# Designing a minibinder against bis(5'-nucleosyl)-tetraphosphatase

The target was bis(5'-nucleosyl)-tetraphosphatase [asymmetrical] from a Planctomycetota bacterium.

Target sequence: MSDDRAKKNGTLPSVVKAAGAVVFRDRGEGPEYLLLRNARHLTWAPPKGHVEPGESLEEAARRELEEELGPQARLAFLPGFEAETTYQVDEGGGPRTKRVTYFLARLEGGEVRRSEEHDAQVWAGLDTALAVLQHEDLRGILKKAHQFLEAQG

Starting binder: NELEKFIKLFKKVYKKKVKKYKKGKVSKKRFKKQVKSLILILKLVANGKLTEKEAIQILKEVE

Modelled complex:
Amino acid sequence: MSDDRAKKNGTLPSVVKAAGAVVFRDRGEGPEYLLLRNARHLTWAPPKGHVEPGESLEEAARRELEEELGPQARLAFLPGFEAETTYQVDEGGGPRTKRVTYFLARLEGGEVRRSEEHDAQVWAGLDTALAVLQHEDLRGILKKAHQFLEAQG
Amino acid sequence: NELEKFIKLFKKVYKKKVKKYKKGKVSKKRFKKQVKSLILILKLVANGKLTEKEAIQILKEVE
Repeated sequence: MSDDRAKKNGTLPSVVKAAGAVVFRDRGEGPEYLLLRNARHLTWAPPKGHVEPGESLEEAARRELEEELGPQARLAFLPGFEAETTYQVDEGGGPRTKRVTYFLARLEGGEVRRSEEHDAQVWAGLDTALAVLQHEDLRGILKKAHQFLEAQG
Repeated sequence: NELEKFIKLFKKVYKKKVKKYKKGKVSKKRFKKQVKSLILILKLVANGKLTEKEAIQILKEVE
């Protein structure tokens, strides 16, 4: 991670970091992608959460996926995929950059048991998942993940 | 058929959200978000971007 170019302090824009993964499972018609609906905002996204102090982005993604999908979900993170969305937020203290990094993980077995932070889930093929995602940046990330998977095969 | 199942479930979920709002258990702001979320599902089915079967699956999660 290249954190030495931007540092959080009282004179620099703060960055809110989150990490997660595009999660897929193999099916006969192709990969299905997991989307979760945030119970508070009612928006759909791949699973993600805040990076804690001392964590790498991948460490945060692995921890968040276990927390959000439950310990019964057996995930394999695929090397070589990382995609990011960045946007500004302002909660009254000035602009803050929110950065969400998505890895790519295959569900290899077990069951997804979503946390209470989400009130719904769907497994959907690419076209349906793109239609369910409300934010263009997330649709872009999903397309990149799908292209990456196609290159693997 | 799946369309009839979808319509029946959609109505059930919507009525449940209205009931909670009328009882004061859900704020007006929260209720509007819930309705907006349901309208999105309906639009996706109407535009052929989400099948009735897929929409039923989502509605069961938020029931």

All structures and binding effects described here came from computation rather than measurement.

## p.Arg30Met/p.Lys33Leu

In the binder's second helix, Arg30 hydrogen-bonded to the backbone of target Ala39 and Arg40 and rested on target Leu42, while Lys33 only grazed that loop. Replacing both was predicted to be helpful, and this variant became the template. Met30 lost the hydrogen bonds but lay against target Arg40 and Leu42, and Leu33 also met Leu42. Covering that leucine with nonpolar groups probably helped, though neither substitution could be credited alone.

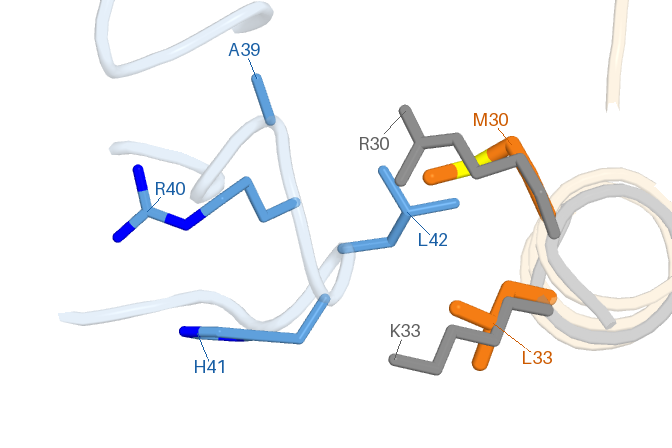
The p.Arg30Met/p.Lys33Leu substitutions beside target Arg40 and Leu42, with old side chains gray, new ones orange and target residues blue. Each close-up shows one of several predicted models, with close polar atoms joined by dashes; only those that persist from model to model count as bonds in the text.

## p.Ile58Glu/p.Glu61Asp

In the third helix, binder Ile58 leaned on target Trp44, and binder Glu61 formed a salt bridge with target Arg114 while touching Ala120 and Gln121. The pair was predicted to be very harmful. No reliable binding arrangement emerged. Putting a charge against tryptophan may have been costly, but both changes were suspects.

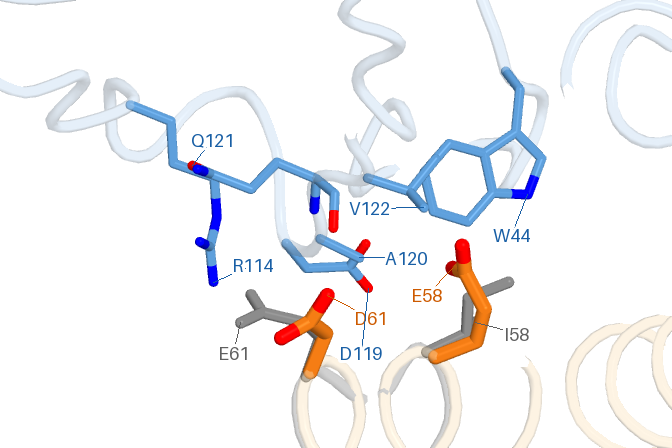
The p.Ile58Glu/p.Glu61Asp variant overlaid on the template's pose, near target Trp44 and Arg114.

## p.Leu33His

Binder Leu33 sat against target Leu42. Histidine here was predicted to be severely harmful. The binder could not be placed with confidence, perhaps because a polar ring made a poor partner for leucine.

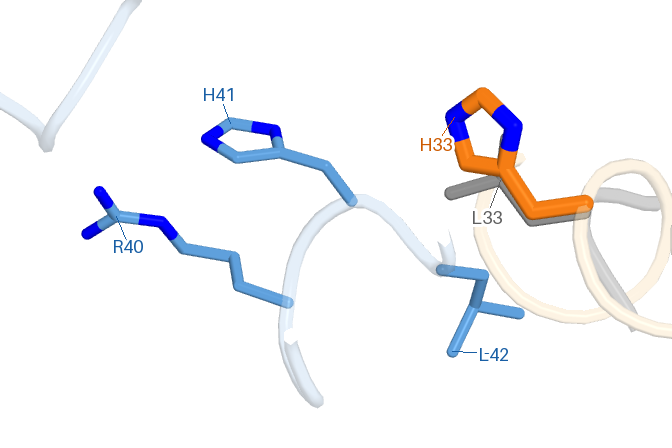
The p.Leu33His substitution with target Arg40, His41 and Leu42.

## p.Met30Leu/p.Lys49Glu

Binder Met30 covered target Arg40 and Leu42, while Lys49, in a binder loop, brushed target Ala131. This combination was predicted to be strongly harmful. With the pose uncertain, the effects of leucine's shorter reach and the charge reversal could not be separated.

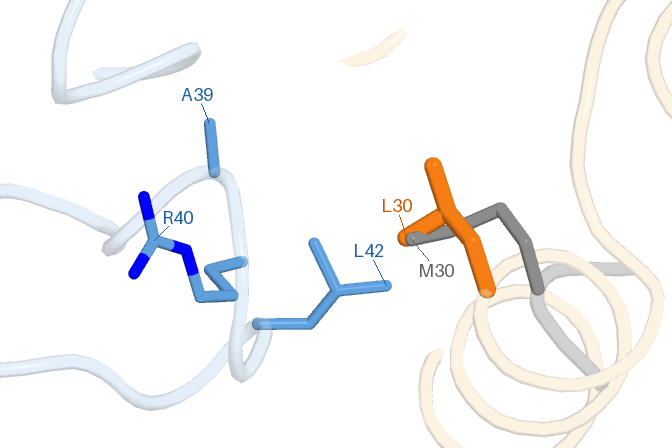
The p.Met30Leu substitution near target Ala39, Arg40 and Leu42.

## p.Ser37Lys

Ser37, on the binder's second helix, hydrogen-bonded to target Arg37. Lysine proved very harmful in the prediction. No dependable pose remained, plausibly because a long, positive side chain crowded and repelled the arginine.

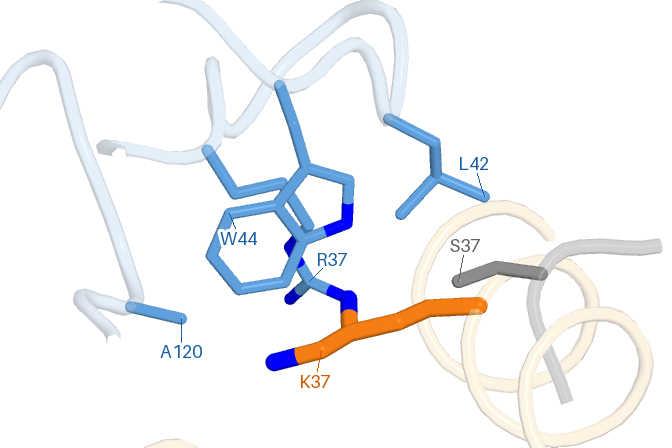
The p.Ser37Lys substitution among target Arg37, Leu42 and Trp44.

## p.Ser37Asp/p.Ile58Leu

This variant altered the binder's serine at target Arg37 and its isoleucine at target Trp44. It was predicted to be harmful. Yet Asp37 formed a salt bridge with the arginine, and Leu58 still met the tryptophan. The contacts did not explain the loss, a reminder that an added salt bridge guarantees nothing.

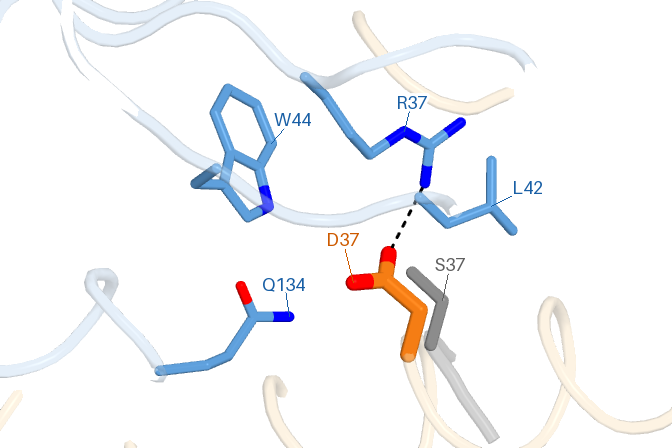
The p.Ser37Asp substitution among target Arg37, Leu42 and Trp44.

## p.Met30Ala/p.Leu33Ile

Binder Met30 and Leu33 shared target Leu42, with Met30 also reaching Arg40. Changing them together was predicted to be highly harmful. The complex had no convincing pose. Alanine may have left a gap, or isoleucine may have fitted badly.

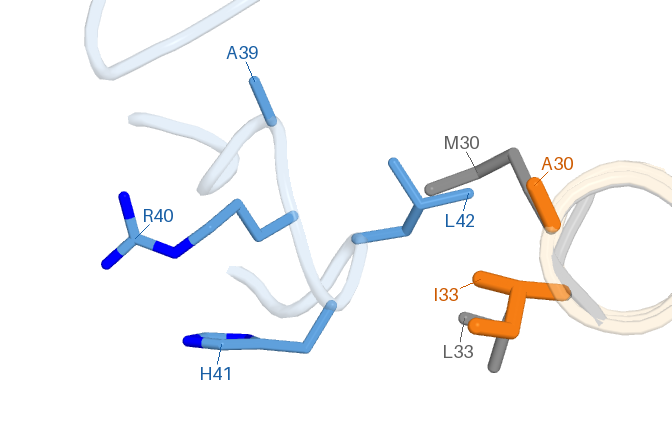
The p.Met30Ala/p.Leu33Ile variant overlaid on the template's pose, near target Arg40 and Leu42.

## p.Met30Val

Here only binder Met30, lying across target Arg40 and Leu42, was replaced. The prediction was again very harmful, with no trustworthy pose. Valine is nonpolar but short, so this position seemed to need reach.

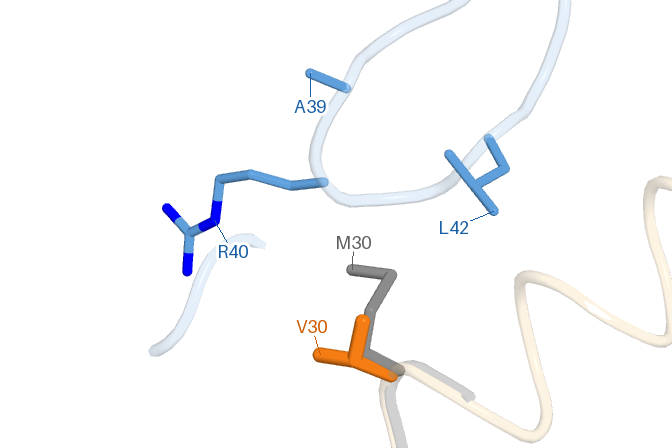
The p.Met30Val substitution beside target Ala39, Arg40 and Leu42.

## p.Leu44Tyr

Leu44 in the binder's second helix touched Ala131 on a target helix. Tyrosine was predicted to be harmful. It kept that contact, and binder Gln57 gained a hydrogen bond to the backbone of target Trp123. However, binder Leu40 left target Gln134, and binder Glu61 lost its salt bridge to target Arg114. The bulky ring probably shifted the whole binder.

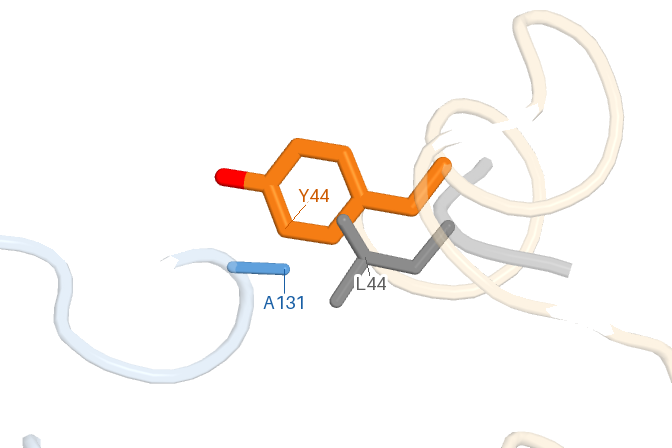
The p.Leu44Tyr substitution next to target Ala131.

## p.Leu33Ile

Binder Leu33, the partner of target Leu42, was exchanged for its isomer alone. The change was predicted to be severely harmful. No credible pose was found, so this substitution could have accounted for the earlier result with alanine at position 30. Isoleucine branches closer to the backbone, which may have spoiled the fit or the helix.

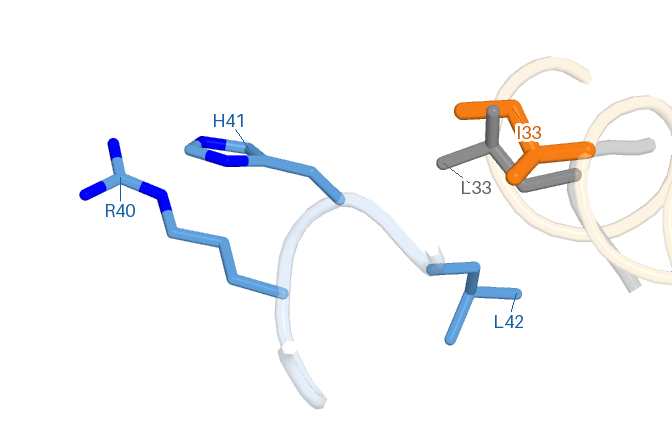
The p.Leu33Ile substitution with target Arg40, His41 and Leu42.

## p.Lys49Tyr

The binder's Lys49 made only glancing contact with target Ala131. Tyrosine was predicted to be harmless but no better, and the template was retained. Tyr49 lay against target Asp127, Thr128 and Ala131 and made a backbone hydrogen bond to Thr128, while binder Ser37 gained contact with target Leu42. Binder Glu54 lost its hold on Thr128, so gains and losses may have cancelled.

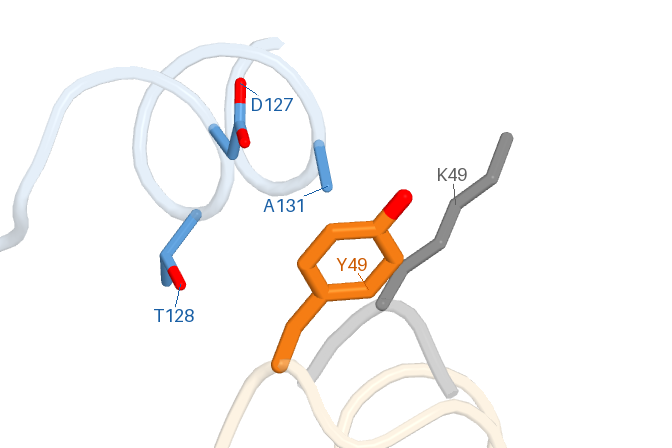
The p.Lys49Tyr substitution beside target Asp127, Thr128 and Ala131.

## p.Glu54Ile

Glu54, on the binder's third helix, touched and hydrogen-bonded to target Thr128. Isoleucine was predicted to be greatly helpful, and this variant became the template. Ile54 itself only skimmed target Val122. Elsewhere, binder Ser37 met target Leu42, binder Leu44 reached target Val132, and the backbone of binder Lys49 hydrogen-bonded to Thr128. Removing the glutamate apparently let the binder settle more snugly.

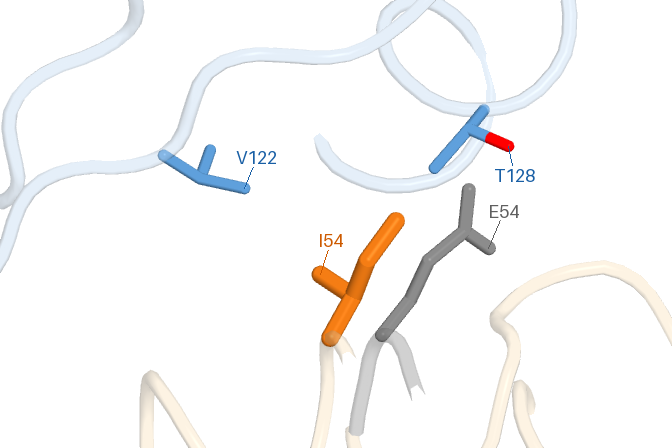
The p.Glu54Ile substitution with target Val122 and Thr128.

## p.Leu33Phe

Binder Leu33 still rested on target Leu42 in the new template. Phenylalanine there was predicted to be very harmful. The placement became unreliable, suggesting that shape mattered beyond simply being hydrophobic.

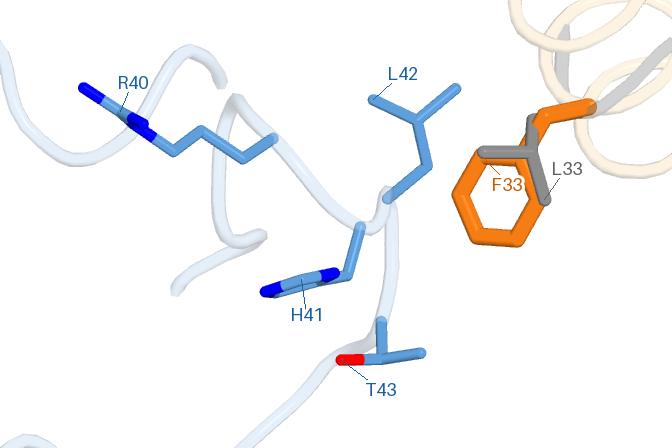
The p.Leu33Phe variant overlaid on the template's pose, near target His41, Leu42 and Thr43.

## p.Leu44Val/p.Lys49Phe

Binder Leu44 contacted target Ala131 and Val132, while binder Lys49 touched Ala131 and bonded through its backbone to target Thr128. Together, these substitutions were predicted to be strongly harmful. Those contacts all survived, Phe49 added target Asp127, and binder Ile58 gained target Val122. The contacts therefore offered no explanation, and neither substitution could be singled out.

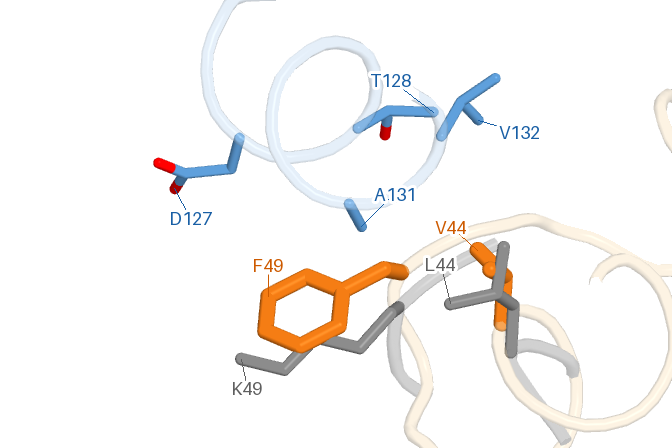
The p.Leu44Val/p.Lys49Phe substitutions along target Asp127, Thr128, Ala131 and Val132.

## p.Ile56Ser/p.Glu61Asp

Binder Ile56 had no lasting target contact. Binder Glu61 paired with target Arg114, touched Ala120 and hydrogen-bonded to the Gln121 backbone. The variant was predicted to be harmless, though it did not displace the template. Ser56 stayed clear of the target, Asp61 preserved all those interactions, and binder Ile58 gained target Val122. A shorter acid apparently sufficed, pointing to p.Ile58Glu as the likelier problem earlier, although the template had since changed.

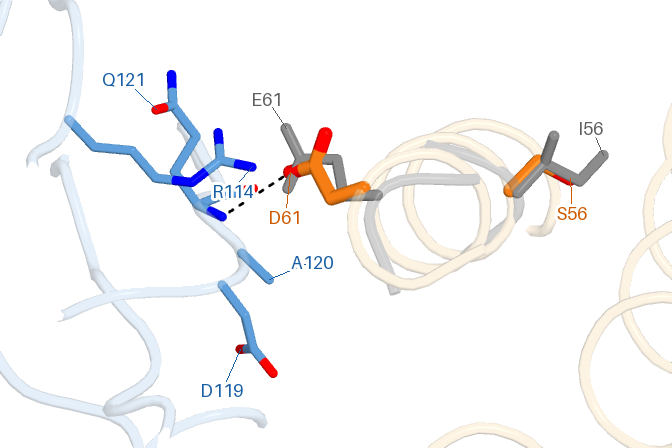
The p.Ile56Ser/p.Glu61Asp variant with target Arg114, Ala120 and Gln121.

## p.Met30Tyr/p.Leu50Val

Binder Met30 lay on target Arg40 and Leu42, and the binder's loop residue Leu50 grazed target Thr128 and Val132. The predicted effect was neutral, leaving the template unchanged. Tyr30 kept methionine's contacts and hydrogen-bonded to the backbone of target Ala39, while Val50 remained peripheral. This fitted the idea that position 30 needed reach.

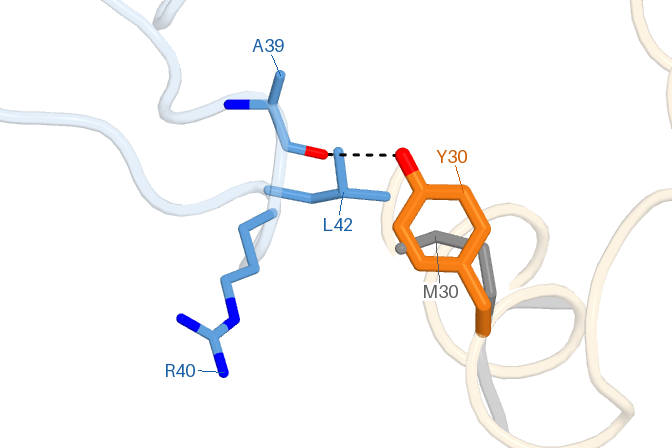
The p.Met30Tyr substitution beside target Ala39, Arg40 and Leu42.

## p.Leu40Phe

Leu40 in the binder's second helix touched target Gln134. Phenylalanine was predicted to be helpful and was carried forward. Phe40 kept that contact and also reached target Val132, probably filling space that leucine had left open.

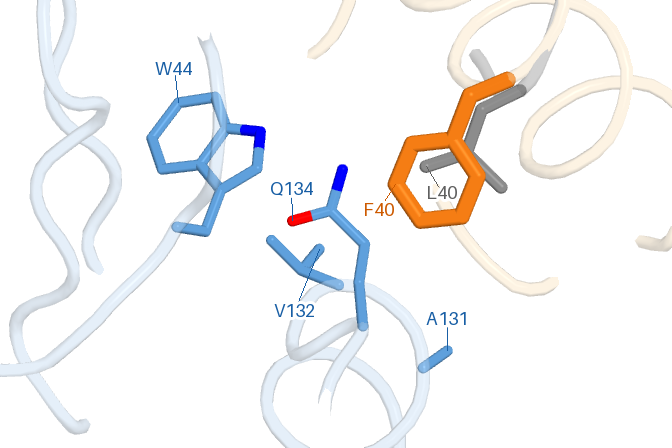
The p.Leu40Phe substitution among target Trp44, Ala131, Val132 and Gln134.

## The resulting design

The best design carried p.Arg30Met/p.Lys33Leu/p.Leu40Phe/p.Glu54Ile. It was predicted to be far better than the start, with a confidently modelled interface.

Final binder: NELEKFIKLFKKVYKKKVKKYKKGKVSKKMFKLQVKSLIFILKLVANGKLTEKIAIQILKEVE

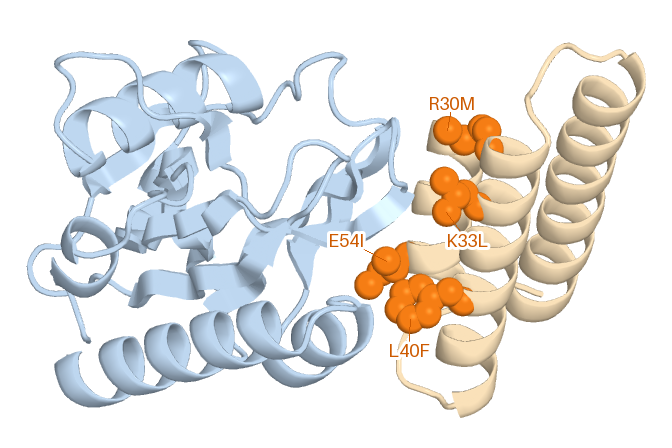
The whole final complex, with the target pale blue, the binder pale orange and side chains that differ from the start as orange spheres.

## What this target wants from a binder

At the target loop holding Arg40 and Leu42, the predictions favored a long side chain at binder position 30, such as methionine or tyrosine, and leucine at 33, with binder Gln34 also contacting Leu42. Small, polar Ser37 suited target Arg37.

Around target Ala131 and Val132, they favored binder Phe40 and Leu44, with the backbone at binder position 49 bonding to target Thr128. On the third helix, they favored isoleucine over glutamate at 54, Ile58 against target Trp44 and Val122, and an acid at 61 facing target Arg114.

The predictions argued against valine at binder position 30, histidine, isoleucine or phenylalanine at 33, lysine at 37 and tyrosine at 44. Glutamate at 58 also looked risky, although it was tested only in combination.